# Fitting a nanobody to a RidA family protein

How can a binder cover exposed hydrocarbon while also satisfying the polar groups around it? This site on a RidA family protein from Gemmatimonadetes poses that problem: its loops and short strands mix hydrophobic side chains with charged residues and backbone groups available for hydrogen bonding.

Target sequence: MAEMMHSVEYLGGRPNSPFSEAVRVGNVLYLAGKLGTVPGEGLVEGGIIPETQQTMRNIEDALERYGSSLDEVVKCTVFLADIADFGDMSRTYMEFFPNDRPARSALAVGGLVLNARVEIECIATVGLPGGDDGDGGS

Starting nanobody (VHH) sequence: EVQLVESGGGLVQPGGSLTLSCAASGSTFFIFAMAWYRQAPGKKRELVAGILIDGDTAYADSVKGRFTISRDNAKNSVYLQMNSLRAEDTAVYYCAVYRGMSTAGSHWGQGTLVTVSS

Folding the sequences together gives this model.
Amino acid sequence: MAEMMHSVEYLGGRPNSPFSEAVRVGNVLYLAGKLGTVPGEGLVEGGIIPETQQTMRNIEDALERYGSSLDEVVKCTVFLADIADFGDMSRTYMEFFPNDRPARSALAVGGLVLNARVEIECIATVGLPGGDDGDGGS
Amino acid sequence: EVQLVESGGGLVQPGGSLTLSCAASGSTFFIFAMAWYRQAPGKKRELVAGILIDGDTAYADSVKGRFTISRDNAKNSVYLQMNSLRAEDTAVYYCAVYRGMSTAGSHWGQGTLVTVSS
Repeated sequence: MAEMMHSVEYLGGRPNSPFSEAVRVGNVLYLAGKLGTVPGEGLVEGGIIPETQQTMRNIEDALERYGSSLDEVVKCTVFLADIADFGDMSRTYMEFFPNDRPARSALAVGGLVLNARVEIECIATVGLPGGDDGDGGS
Repeated sequence: EVQLVESGGGLVQPGGSLTLSCAASGSTFFIFAMAWYRQAPGKKRELVAGILIDGDTAYADSVKGRFTISRDNAKNSVYLQMNSLRAEDTAVYYCAVYRGMSTAGSHWGQGTLVTVSS
């Protein structure tokens, strides 16, 4: 337990990328921000609702690759290109957290690359009792 | 400072193709995102295509399927392959680079003219 909490693992770095996809510090995963892109296809069409959906799917996919799940998310930060999208973003976002909801900050920024409407970064636990290991089939 | 040099513009007939190039030089700082914008006379500048360092892209609806953006990170260069050109693609095309996800603090080139005409 104590030794795991001091360990640091840098995960999912791509060549020439200035950051890891995630960093695990003991039992905590710190994810880099995600956009509503589909690998090989680019940013989804349709604005804030489909972008929020795809962003959350990309976060879920990253969590699963590193042994966690949306149920273990404890904090998300939401960056919006336009604060007017807050309501649609928030309603869409909440569909991914039907039970306990993580802490959240949401704010507008001066603009996002690719004309993206939203970027979301999350922090999750990993390897805790009753966490992602409960399915038994992995 | 970062200097951006666009090239590849010119006169082309409808249905033709052009490749635009943009090279960034004069700086050692990191370039996270690169993009092409265009501005036709009397119109606002609009995003044509963008690409992140990890390869994620976005395109304006009007150019999807016809234009392809790519980048060469070793050369700090971005390219726009333009196929099936139309008269409405006539514009000055500008290259832009960004240090992160925010569009604040962007650097722009001088522009290269693309004219699509019979």

All structures and binding outcomes here are computer predictions rather than measurements. Each mutant is made from the best design so far, called the reference, and compared with it. Edits are always in the binder, and numbering runs sequentially along each chain rather than following an antibody scheme.

## Mutant 1: Asp56 to Ser

Asp56, in the CDR2 loop, rests against target Thr37 and hydrogen-bonds to it. Does changing it to Ser reduce binding?

Result: No, predicted binding increases greatly, and this mutant becomes the reference. Ser56 touches Thr37 without the hydrogen bond. Binder Thr57 gains a backbone bond with target Glu41, binder Asp54 loses one to target Arg14, and binder Asp61 no longer sits close to the like-charged target Glu45. A small, neutral residue probably suits this acidic neighborhood.

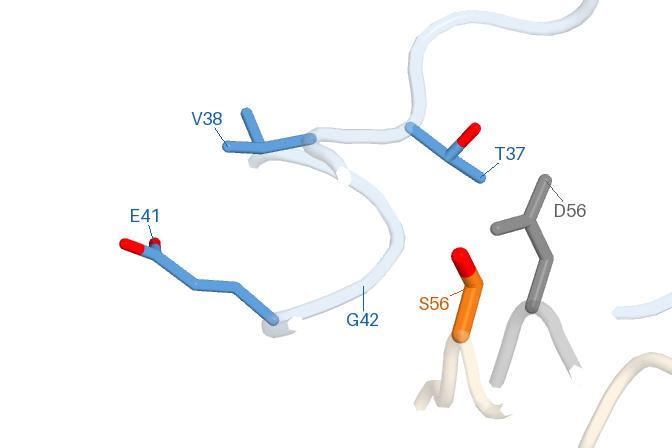
Asp56 to Ser, with the old side chain gray, the new one orange, and target Thr37, Val38, Glu41 and Gly42 blue. The close-ups each come from a single predicted structure, whose polar contacts are dashed; the discussion ignores those that don't recur across predictions.

## Mutant 2: Ser56 to Phe and Tyr98 to Ser

Ser56 touches target Thr37, while Tyr98 in CDR3 lies against target Val113. Is this pair of edits bad news for binding?

Result: Yes, modelled binding suffers badly. Phe56 reaches target Thr37, Val38 and Pro39, but Ser98 only grazes Val113, and binder Thr57 loses both hydrogen bonds to target Glu41. Either added bulk at 56 or the missing ring at 98 could be responsible.

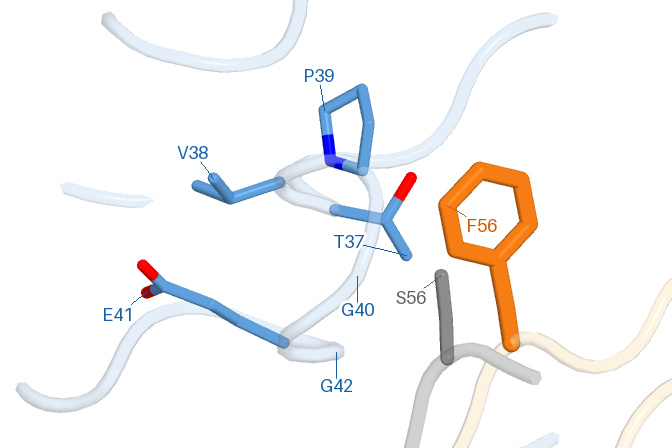
Ser56 to Phe, beside target residues Thr37 through Gly42.

## Mutant 3: Phe32 to Leu

Phe32 in CDR1 sits against target Phe19. Is the Leu mutant an improvement over the reference?

Result: No, it is predicted to be a large step backward. Leu32 still meets Phe19, but binder Ile53, Thr57 and Met101 each lose a contact. The flat ring may supply a fit that a branched hydrocarbon cannot reproduce.

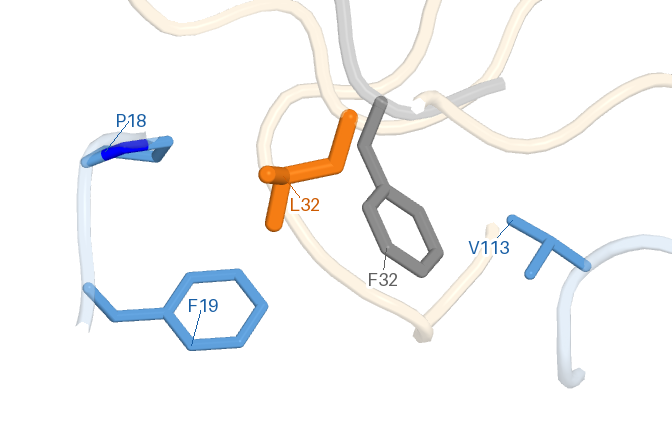
Phe32 to Leu, with target Pro18, Phe19 and Val113.

## Mutant 4: Ala58 to Val and Met101 to Asn

Ala58 in CDR2 touches target Leu43 and Leu114. Met101 in CDR3 lies along target Gly33, Lys34, Leu35 and Glu119, and shares a backbone hydrogen bond with target Val113. Does the double mutant bind less well than the reference?

Result: Yes, it is expected to bind far less well. No reliable bound structure emerges. Replacing a long, nonpolar methionine with a short amide could sacrifice packing, but that effect cannot be separated from the edit at 58.

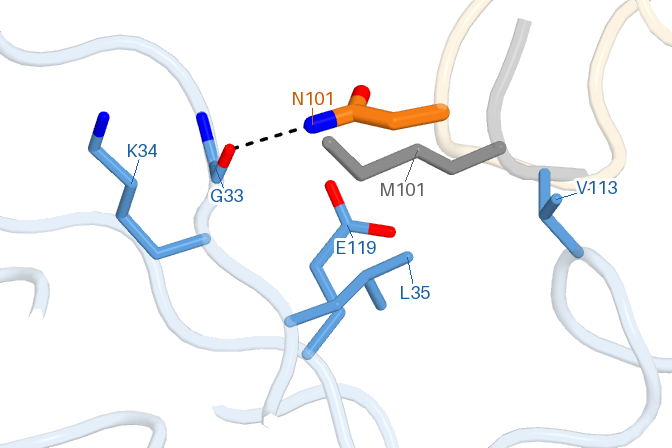
Met101 to Asn, with target Gly33, Lys34, Leu35, Val113 and Glu119.

## Mutant 5: Thr103 to Tyr

Thr103 in CDR3 nestles against target Gly111, Leu112 and Val113, pairing its backbone with that of Gly111. Would Tyr leave binding unaffected?

Result: No, computed binding drops sharply. The mutant cannot be placed on the target with confidence. A large ring may prevent the close approach that backbone pairing requires.

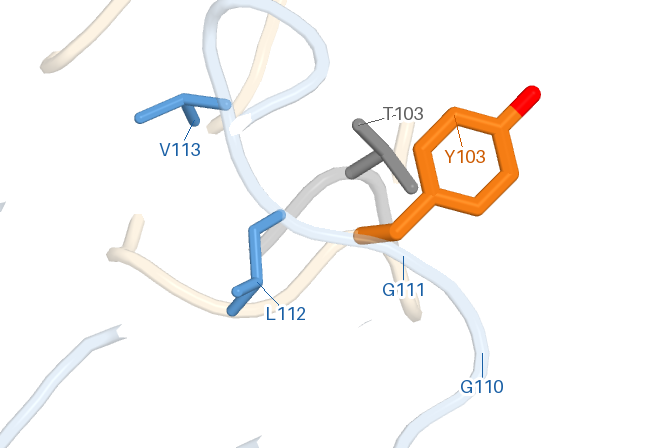
Thr103 to Tyr, beside target residues Gly110 through Val113.

## Mutant 6: Thr57 to Leu

Thr57 in CDR2 pairs its backbone with target Glu41 and Leu43, and its hydroxyl also bonds to the Glu41 backbone. Does changing it to Leu reduce binding?

Result: Yes, predicted binding falls greatly. Leu57 keeps only the Leu43 bond, and binder Asp61 again approaches target Glu45. The threonine hydroxyl, which leucine lacks, probably helps fasten CDR2 to this strand.

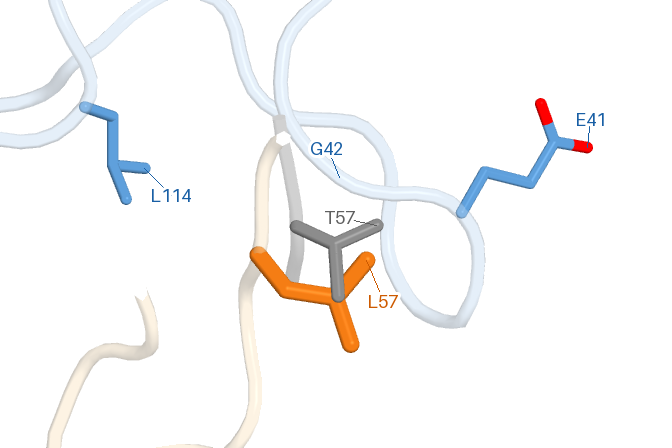
Thr57 to Leu, with target Glu41, Gly42 and Leu114.

## Mutant 7: Asp54 to Tyr

Asp54 in CDR2 makes only glancing contact with target Arg14. Is Tyr here bad news for binding?

Result: Yes, modelled binding suffers heavily. Tyr54 touches target Arg14 and Ser17 and hydrogen-bonds to the serine, but binder Ile53 loses Arg14 and binder Asp61 nears target Glu45. These shifts, or the loss of a negative charge near arginine, may outweigh the added contacts.

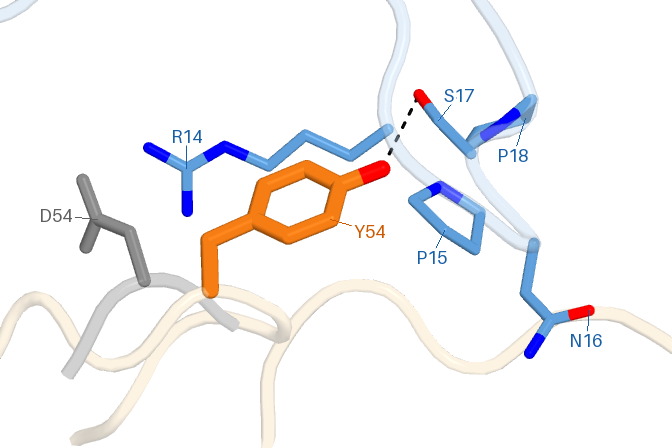
Asp54 to Tyr, beside target residues Arg14 through Pro18.

## Mutant 8: Tyr98 to Phe

Tyr98 leans on target Val113, and Phe differs only in lacking the hydroxyl. Is this mutant an improvement over the reference?

Result: Yes, it is a predicted improvement and becomes the reference, carrying Ser56 with it. Phe98 keeps the Val113 contact. Binder Phe32 now meets target Pro18 and binder Asp54 settles against target Arg14, although binder Thr57 loses its backbone pairing with target Glu41. A wholly nonpolar ring seems to suit the valine better.

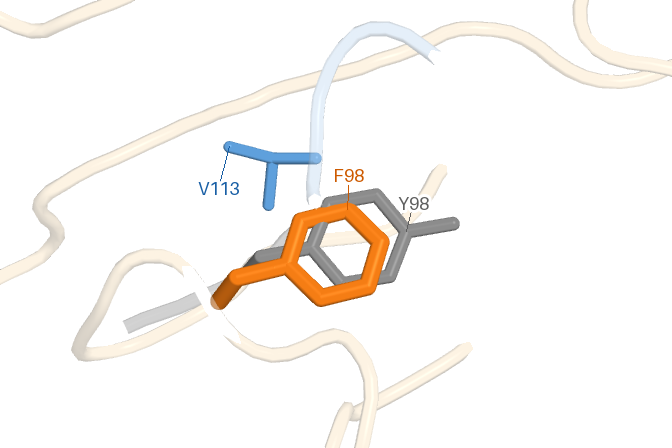
Tyr98 to Phe, beside target Val113.

## Mutant 9: Phe30 to Gly and Ile51 to Val

Phe30 in CDR1 covers target Asn16, Ser17 and Pro18, whereas Ile51 in CDR2 scarcely reaches target Leu114. Does the double mutant bind less well than the reference?

Result: No, it is expected to bind better, and both edits enter the reference. Gly30 forms a backbone hydrogen bond with Asn16, while Val51 remains marginal. Binder Phe29 also meets Asn16, and binder Thr57 regains its pairing with target Glu41. Glycine may let CDR1 approach more closely, though neither edit is tested alone.

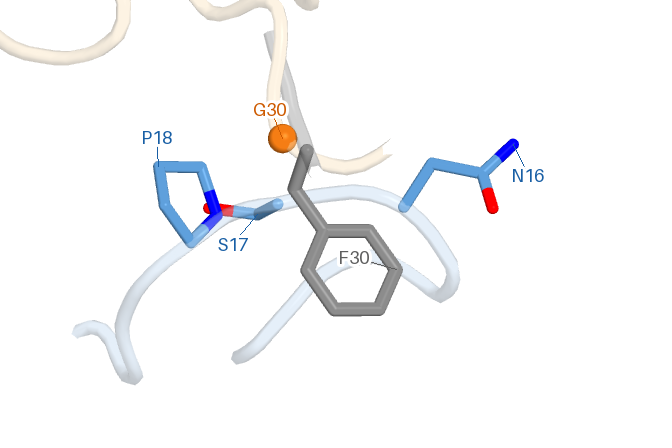
Phe30 to Gly, with target Asn16, Ser17 and Pro18.

## Mutant 10: Phe32 to Lys and Thr57 to Ser

Phe32 contacts target Pro18 and Phe19, and Thr57 hydrogen-bonds to target Glu41 and Leu43. Would these edits leave binding unaffected?

Result: No, computed binding drops steeply, with no dependable structure to inspect. Serine retains a hydroxyl, so placing charged lysine against a hydrophobic patch looks the likelier cause, but either edit could contribute.

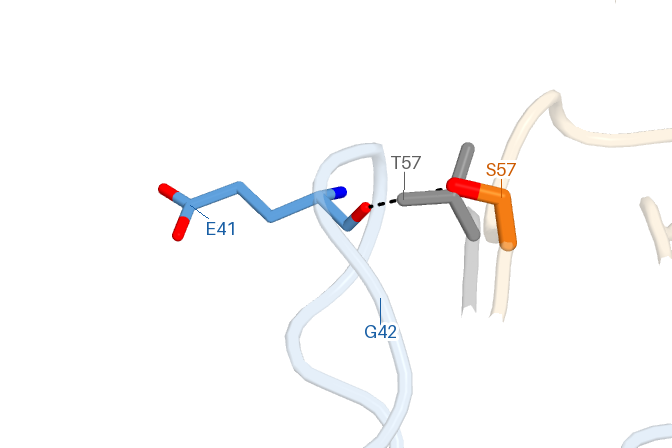
Thr57 to Ser, with target Glu41 and Gly42.

## Mutant 11: Ala33 to Val

Ala33 in CDR1 touches target Val113. Does enlarging it to Val reduce binding?

Result: Yes, it reduces predicted binding. Val33 keeps that contact, but binder Met101 loses target Phe19 and Gly33, and binder Thr103 loses a hydrogen bond to the backbone of target Gly111. The extra bulk probably nudges CDR3 out of place.

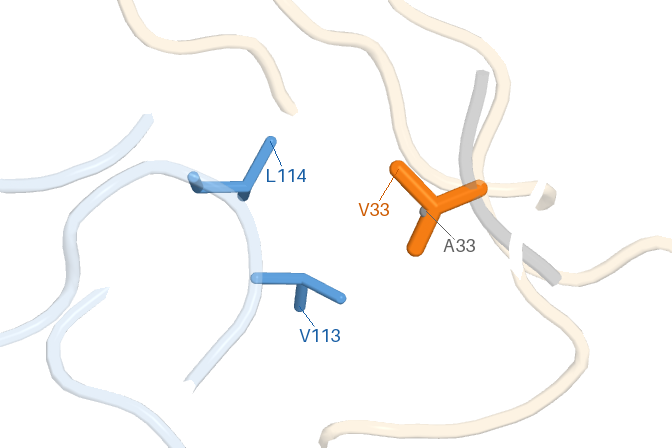
Ala33 to Val, with target Val113 and Leu114.

## Mutant 12: Ala58 to Leu and Phe98 to Ile

Ala58 sits against target Leu43 and Leu114, and Phe98 against target Val113. Are these hydrophobic swaps bad news for binding?

Result: Yes, modelled binding suffers severely. The bound arrangement is too uncertain to assign contacts. Both positions stay nonpolar, which suggests a shape mismatch at one or both.

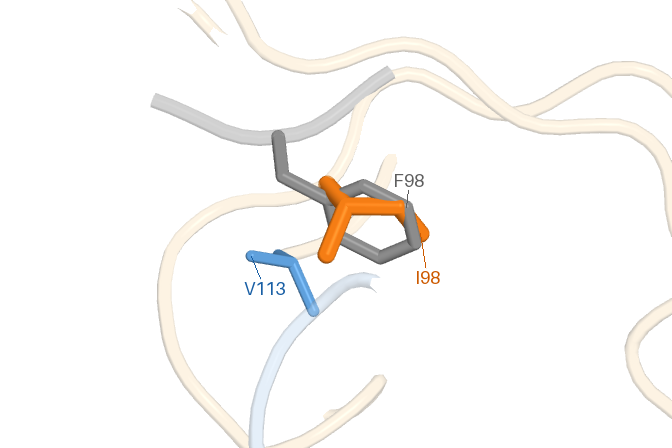
Phe98 to Ile, overlaid on the reference pose beside target Val113.

## Mutant 13: Ala58 to Tyr

Ala58 offers target Leu43 and Leu114 a side chain of just one methyl group. Is the Tyr mutant an improvement over the reference?

Result: No, it is a predicted step backward. Tyr58 keeps both leucines and adds target Asn115, so the contacts do not explain the decline. Accommodating the ring may introduce strain.

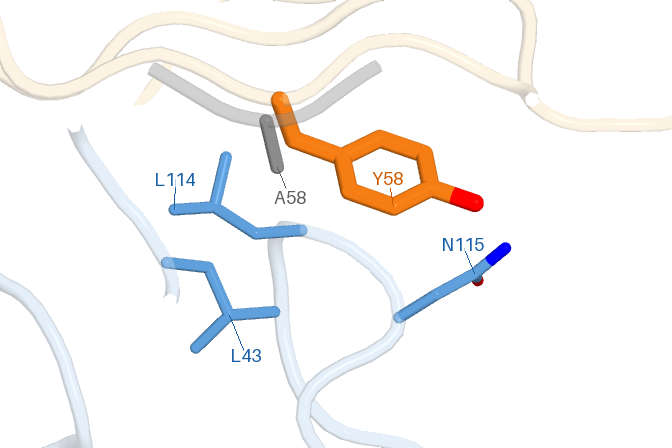
Ala58 to Tyr, with target Leu43, Leu114 and Asn115.

## Mutant 14: Phe29 to Tyr

Phe29 in CDR1 rests on target Asn16. Does the Tyr mutant bind less well than the reference?

Result: No, it is expected to bind about as well, and the reference keeps Phe29. Tyr29 holds the same contact, while binder Met101 adds one with target Lys34. The extra hydroxyl seems to matter little here.

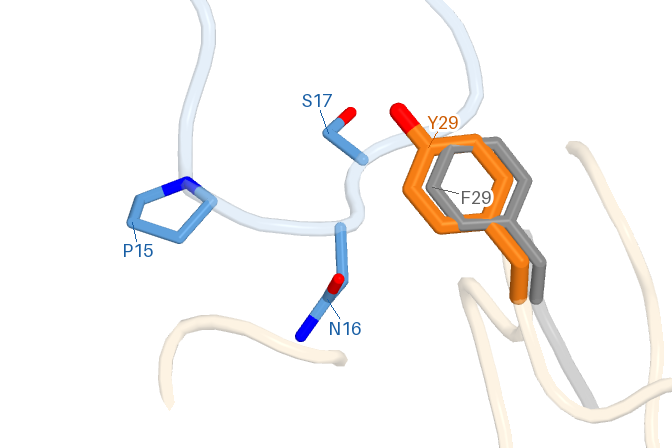
Phe29 to Tyr, with target Pro15, Asn16 and Ser17.

## Mutant 15: Phe98 to Ile

Phe98, which contacts target Val113, now changes while binder Ala58 stays in place. Would Ile alone leave binding unaffected?

Result: No, computed binding drops greatly, and no convincing complex emerges. This edit alone could therefore account for mutant 12. Position 98 appears to need an aromatic ring's shape as well as its hydrophobicity.

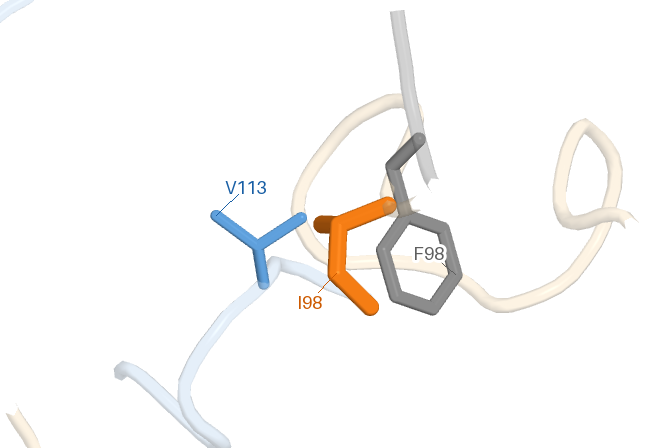
Phe98 to Ile, superimposed on the reference pose next to target Val113.

## The final design

Mutant 9 is the best of the series, with predicted binding far better than that of the starting nanobody and a confidently modelled interface. It carries Phe30 to Gly, Ile51 to Val, Asp56 to Ser and Tyr98 to Phe.

Final sequence: EVQLVESGGGLVQPGGSLTLSCAASGSTFGIFAMAWYRQAPGKKRELVAGVLIDGSTAYADSVKGRFTISRDNAKNSVYLQMNSLRAEDTAVYYCAVFRGMSTAGSHWGQGTLVTVSS

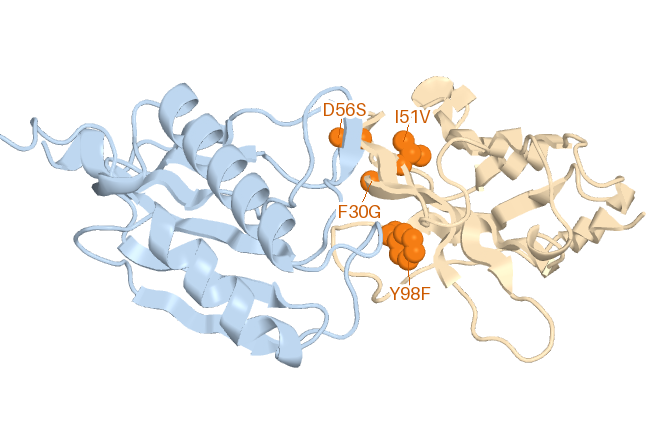
The final complex, with the target pale blue, the binder pale orange and side chains that differ from the start as orange spheres.

## What this target wants from a binder

The predictions favor closely fitted nonpolar side chains. Binder Phe98 and Ala33 cover target Val113, binder Ala58 meets target Leu43 and Leu114, and binder Phe32 covers target Pro18 and Phe19. Phenyl rings are preferred at 32 and 98, and small residues at 33 and 58. The long binder Met101 reaches target Leu35 and its neighbors, though its contribution is not isolated.

They also favor backbone hydrogen bonding, which links binder Gly30 to target Asn16, binder Thr57 to target Glu41 and Leu43, binder Met101 to target Val113, and binder Thr103 to target Gly111. Threonine suits 57 and 103, where its hydroxyl adds a further bond. Small, neutral serine suits 56, and 29 accepts either Phe or Tyr.

The predictions argue against aliphatic replacements for the rings at 32 and 98, a negative charge at 56, and extra bulk at 33, 54, 57, 58 or 103. A larger side chain can touch more of this target and still lower predicted binding.